Scientist: Which surface of the Neisseria Mbeg1-like protein does this 77-residue minibinder cover?
Target: MRELNKQDFALLSAHVYGDMDGKLVLNKNREIDLNGITYRVVKQSENKVNGYFGAIYQRLDTKDLITVHRGSQDIADVKTDMLMARDHINRQYKDAEELTNYAISLTESSNPQFKNARIYQTGHSLGGSVAELCGNNFNQQTHTFNAFGAANLKEAKPNPYAAQLITNHRMGGDFVAAGAPHLGKEIVYAKPEEIQLLKNGGYGNGNPKDNKLFLDSDNFFYPTPVPMV
Starting binder: MEYNIKIEGNIITAFVKKRYFKFDDDTDVTFRVYPEGSDPDDSDDYEEITVPIEEVKLLIIISEGDNLEIIIHLKEK

A model of the two together, with the target as the first chain:
């Protein structure tokens, strides 16, 4: 039985969008095959008021649980307003916390299917932001994909182990992922054309005293060129 | 003397400080590498590495605090 890698978490983060359009039911014995691992959904949570959706996937070989979060579908509006992004994430965190507590309760039960299972966190975009909070606050291994950074959110608790627990995967051209500092470590993947976008956003600015790579919430990264001339 | 850089085929891996990483003149990725065990704040014993952006297939930057691990996949030519 192999350890989960970043591709496994990416596939789970994508799967929650496709098969979760309100048709996934807990009482179905559905097996989901992703990248050579078979999963079953053991719990789902939806809040139609704030747009939160999340699900707990269980890999059938190790019994480990992966909590997968999907946030608001109005991502385009959030891209233009960081305060709206923070408000959306803060409202959805309570639902994500409850789902995470449910996963913990399963692992603390006497049921051998769940007892002592490991819990992981993952999500894409705003769902990745709530995954950062859950992983940070519950000390759980976390992988996010193009997440809005959660480090400055009021729900983020101090955690000296965040960099060992949380890995934030980001495309260099993704302006949501550049909008705020992340909990944990950050991995940026940039094609040559995306390098120019990073530079235009103030990353790698050539000033040794003020190099604003990946930690400056005041520099919301935009895909369009900054017109300085 | 072994610097914090490794080159295997078309892949460059380096461990650098954020303040010594830049996108230079819109054409280059530039960073400093120091000998293993040296203090970048107290050493002039570094090499400056410059990679033309047009030779880059993919740039991967892993950041944690003030430190970066830079992985550059060069085009196969």

Colleague: An exposed strand, the helix after it and a glycine-rich loop. The binder's sixth strand pairs with target residues E186 to A190, while binder F23 sits between the helix and loop. All structures and binding changes here are computed, not measured. Each round is compared with the parent, the best design so far.

Scientist: Any binding benefit from swapping in T30R/L58S on the binder?

Colleague: None, it's a predicted liability. Binder L58 rests against target Y189 and A190, whereas serine only grazes A190. F23 also loses its backbone bond to target G204. Position 30 has no stable contact either way, so the lost packing is the likelier cause.

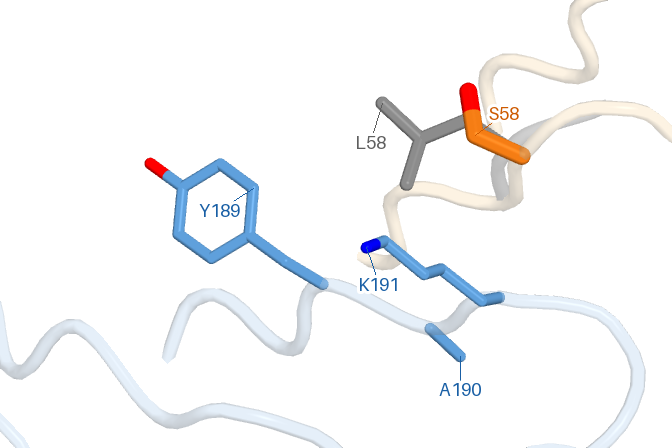
L58S near target Y189, A190 and K191, with the old side chain gray, the new orange and target residues blue. These views use one predicted model apiece and draw its polar contacts as dashes; the discussion ignores those that don't recur across predictions.

Scientist: Does L59P strengthen or weaken the complex?

Colleague: It's predicted to weaken it greatly, leaving no reliable pose. L59 bonds backbone to backbone with target A190 and touches I195. Proline lacks an amide hydrogen and fits strands poorly, so it probably disrupts the pairing.

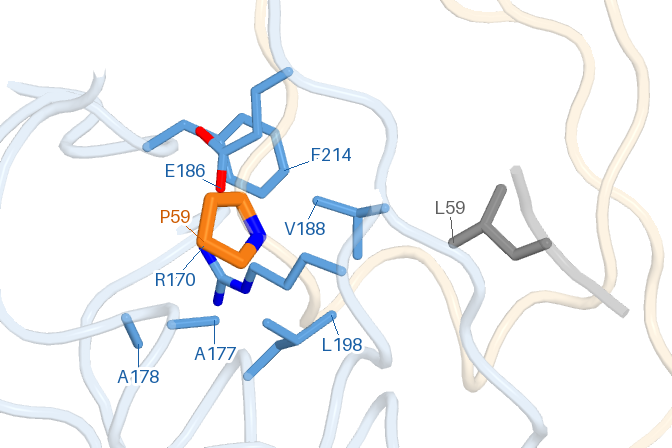
L59P laid onto the parent's pose, with target residues including V188, L198 and F214.

Scientist: Can S63M out-bind the parent?

Colleague: No, they tie in the prediction. Methionine loses serine's contact with target F214 but keeps the backbone bond to E186, which may matter more.

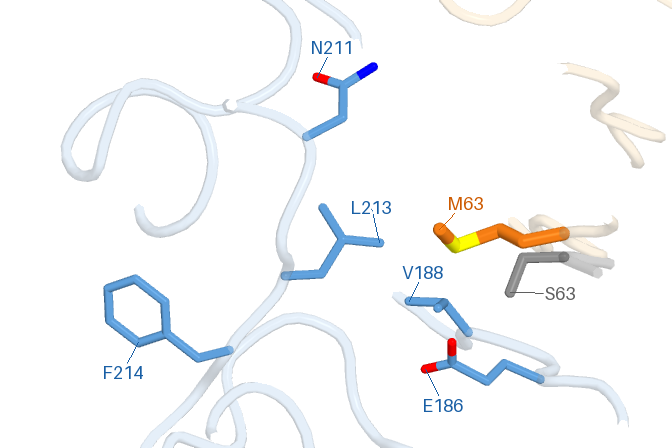
S63M with target E186, V188 and F214.

Scientist: Is there any benefit from K57M/E64N?

Colleague: No predicted benefit, and no harm. Either side chain at 57 only brushes target K191 and P192, and asparagine loosens E64's contact with target A163. Both positions look peripheral.

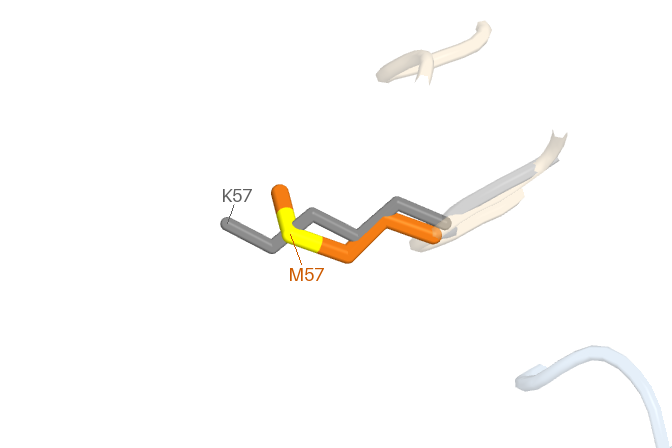
K57M, with no target residue close enough to draw.

Scientist: Is the complex stronger or weaker with F23L/I61L?

Colleague: Neither, as modelled. L23 gives up packing against target L198 and G204 but retains I195, K199, Y203 and the G204 backbone bond. L61 stays paired with target V188 and trades F214 for Y203. Conservative hydrophobic swaps seem tolerable here.

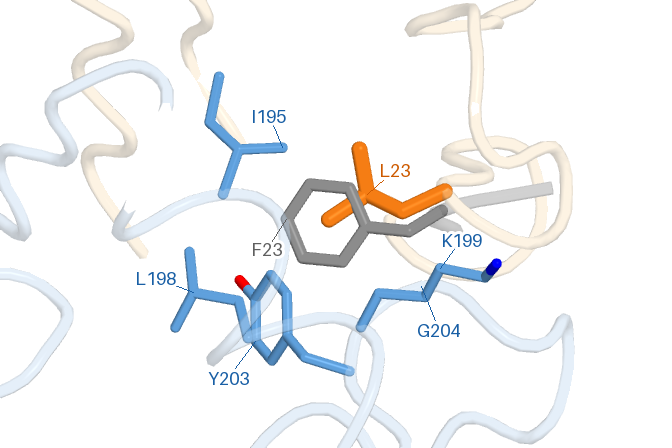
F23L among target I195, L198, K199, Y203 and G204.

Scientist: Can I60W beat the parent?

Colleague: No, it's predicted to fall far short. I60 lies against target Y189, and with tryptophan there is no dependable pose. The double ring may be too bulky beside the paired strands.

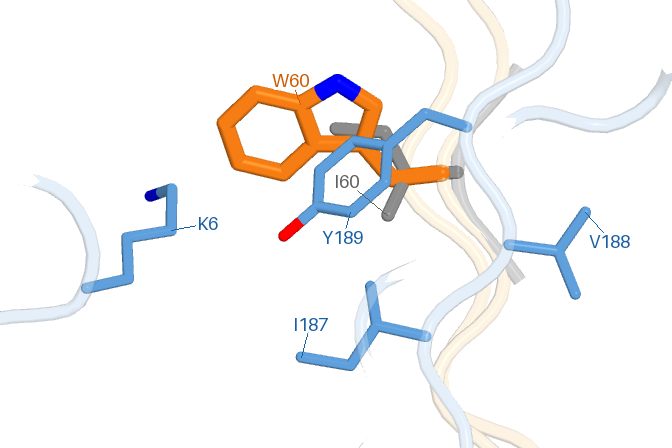
I60W with target K6, I187, V188 and Y189.

Scientist: Does T27S bring any benefit?

Colleague: Yes, a predicted one. Threonine has no lasting target contact, while serine hydrogen-bonds to target Q196, perhaps because its hydroxyl turns more freely without the methyl. Binder K18 gains contact with target L213, although D26 loses its salt bridge to target K199. This becomes the parent.

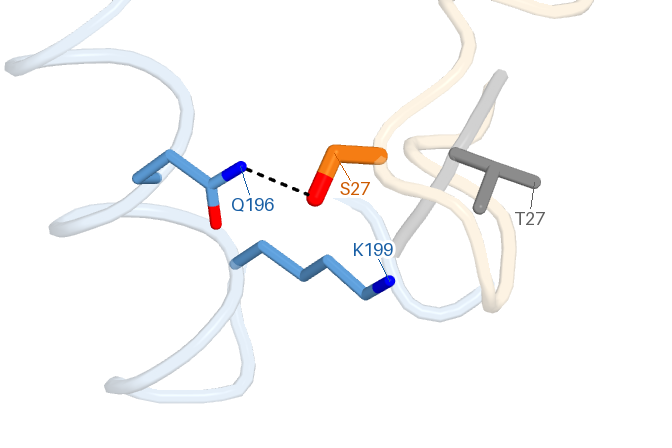
T27S beside target Q196 and K199.

Scientist: Does D26E/L58M tighten or loosen binding?

Colleague: It's expected to do neither. Methionine covers target Y189, A190 and K191 just as leucine does, and E26 loses only a faint touch on K199. Binder K18 and F21 drop their backbone bonds to target N211 without evident cost.

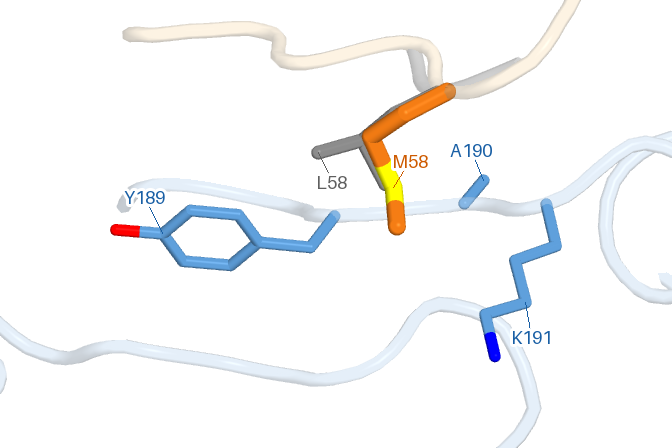
L58M against target Y189, A190 and K191.

Scientist: Could R19S/L59V outperform the parent?

Colleague: No, the prediction is a tie. S19 scarcely reaches target P208, where arginine packs. Valine loses target I195, and F23 loses target Y203, but V59 suits a strand and preserves the A190 backbone bond.

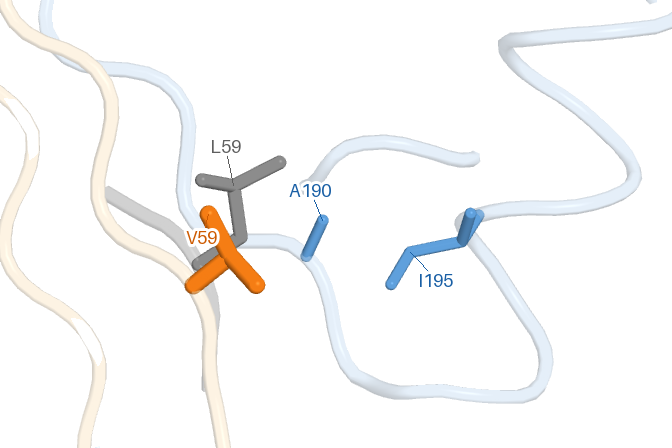
L59V near target A190 and I195.

Scientist: Is anything gained from K57Y/I61M?

Colleague: Yes, predicted binding improves, and both swaps carry forward. M61 keeps the backbone bond to target V188 and now packs against that residue too, plausibly helped by its longer, flexible chain. Y57, like lysine, only skims target K191 and P192. Binder K18, F21 and L68 lose contact with target L213. This round alone can't separate the swaps.

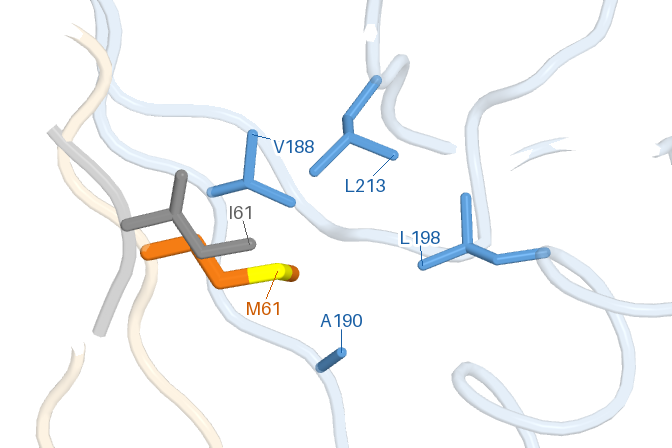
I61M with target V188, A190, L198 and L213.

Scientist: Does M61S/I62L strengthen or weaken the complex?

Colleague: It weakens it sharply in the prediction. S61 stays paired with target V188 and hydrogen-bonds to Y203, but the V188 packing goes. L62 keeps target I187 and adds K185. Elsewhere, F23 loses packing on target G204, and D25 its backbone bond to target K199. I suspect a polar bond can't replace hydrophobic cover at 61, though L62 may contribute.

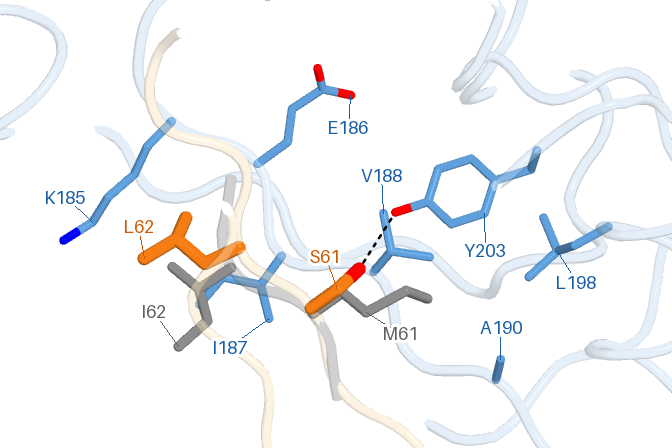
M61S/I62L with target K185, I187, V188 and Y203.

Scientist: Can F23Y/D24S out-bind the parent?

Colleague: No, its predicted binding is far poorer. Tyrosine touches the same target residues but loses the G204 backbone bond, and S24 loses aspartate's backbone bond to target K199. D26 regains its salt bridge, to no avail. The added hydroxyl may fit this largely hydrophobic site badly, or D24 may be needed.

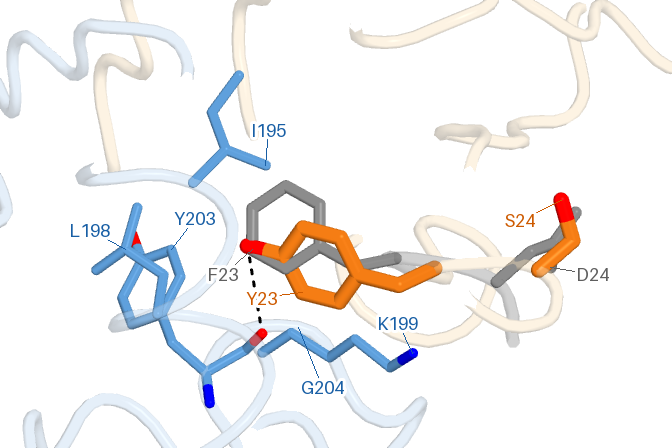
F23Y/D24S with target I195, L198, K199, Y203 and G204.

Scientist: Any benefit from K22S/L59K?

Colleague: None, it's a large predicted liability. S22 loses only glancing contact with the target loop. K59 keeps the A190 backbone bond but leaves target I195, and the pose shifts. F23 moves from I195 toward target V188 and A190, while K18 and R19 release target N211 and P208. A charge beside that hydrophobic patch is a plausible cause.

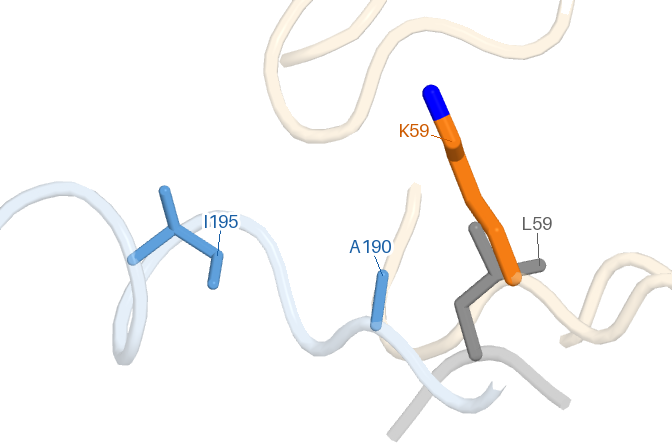
L59K near target A190 and I195.

Scientist: Does R19W/D24K make the complex stronger or weaker?

Colleague: Much weaker, as computed. Tryptophan loses target P208 and just grazes G206 and N207. K24 loses the bond to target K199, which it may also repel. D26's salt bridge returns, but K18's bond to target N211 and F23's packing on G204 go. Both D24 replacements accompany large drops, though neither comes alone.

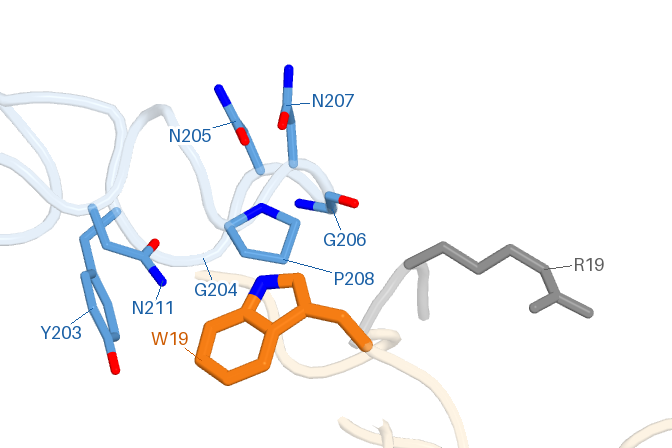
R19W beside target G206, N207 and P208.

Scientist: Can D25E/S63N surpass the parent?

Colleague: Yes, it's predicted to, and it becomes the new parent. E25 preserves the backbone bond to target K199. N63 keeps the backbone bond to target E186 and also packs against it. That added contact may explain the gain, but neither swap is isolated.

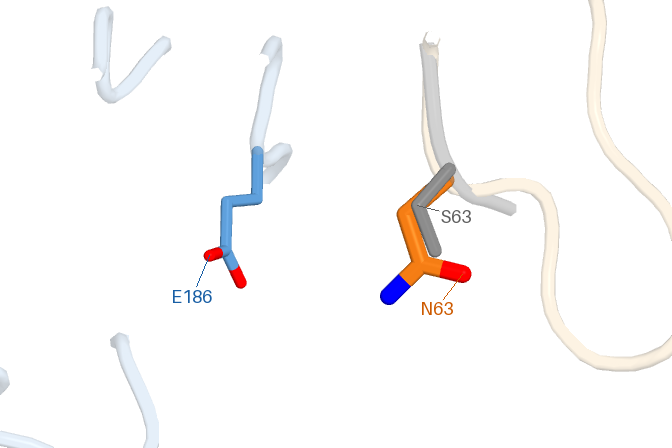
S63N beside target E186.

Scientist: Does D26Q/L59R offer any benefit?

Colleague: None, the predicted penalty is large. Q26, like aspartate, hardly reaches target K199. R59 retains target A190 and I195, yet the pose shifts, pulling K18, R19 and F23 off target N211, P208 and I195. New contacts from binder V29, L58 and E64 don't compensate. The resemblance to lysine suggests that positive charge at 59 is the trouble.

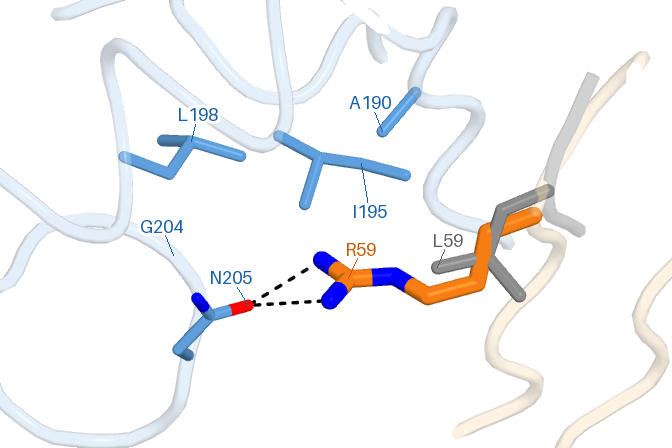
L59R with target A190, I195 and L198.

Scientist: Does Y20F/K22A strengthen or weaken binding?

Colleague: Neither, by prediction. Position 20 has no persistent contact before or after. Alanine loosens K22's packing on target G206, and K18 loses its bond to target N211, so both contacts appear dispensable.

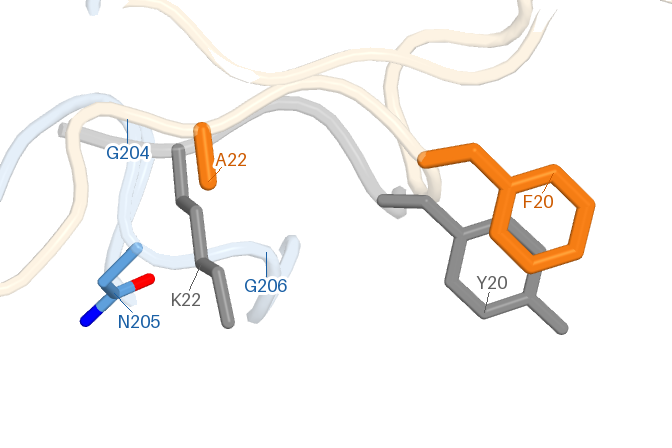
K22A/Y20F near target G204, N205 and G206.

Scientist: Can Y57K out-bind the parent?

Colleague: No, it's a predicted tie, so tyrosine stays. Both residues merely brush target K191 and P192. Since this reversal costs nothing evident, I61M probably supplied the earlier paired gain.

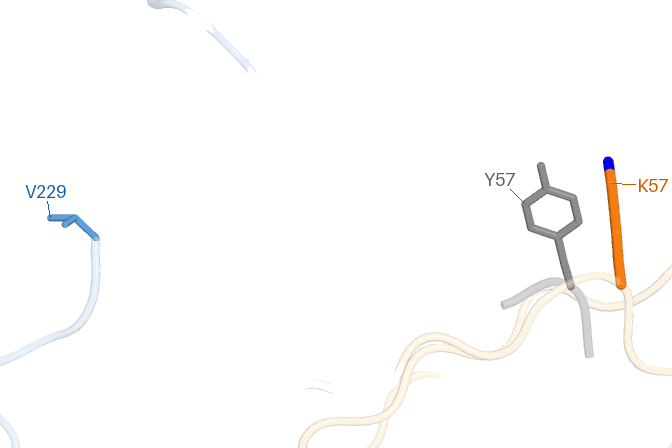
Y57K with target V229.

Scientist: Which design is best overall?

Colleague: The one carrying D25E/T27S/K57Y/I61M/S63N. It's predicted to bind far better than the start, with a confidently modelled interface.
Final binder: MEYNIKIEGNIITAFVKKRYFKFDEDSDVTFRVYPEGSDPDDSDDYEEITVPIEEVYLLIMINEGDNLEIIIHLKEK

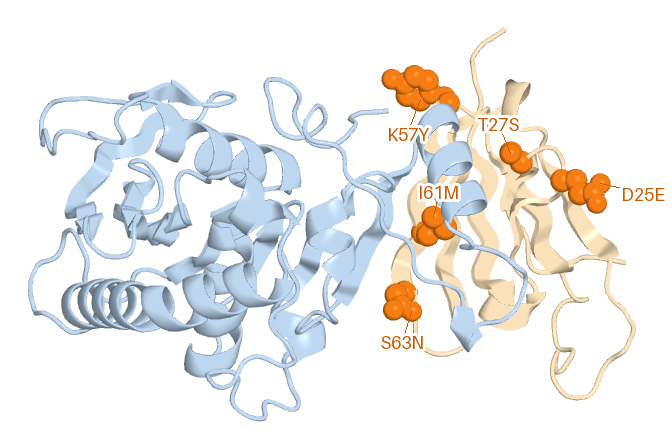
The final complex, target pale blue and binder pale orange, with side chains that differ from the start as orange spheres.

Scientist: So what does this target want from a binder?

Colleague: The predictions favor an intact strand pairing, with binder 59, 61 and 63 bonded to target A190, V188 and E186. Along it they favor moderately sized hydrophobic side chains: leucine or methionine at 58, leucine or valine at 59, isoleucine at 60 and 62, and methionine at 61. Asparagine suits 63.

At the target's helix and loop, they favor phenylalanine or leucine at binder 23, bonded to target G204, with D24 and E25 beside target K199. Serine is preferred at 27, although its Q196 bond isn't evident in the final model. Position 57 is permissive.

They disfavor proline at 59 and tryptophan at 60. On the less certain evidence of paired swaps, also avoid positive charge at 59, serine at 58 or 61, tyrosine at 23, and replacing D24.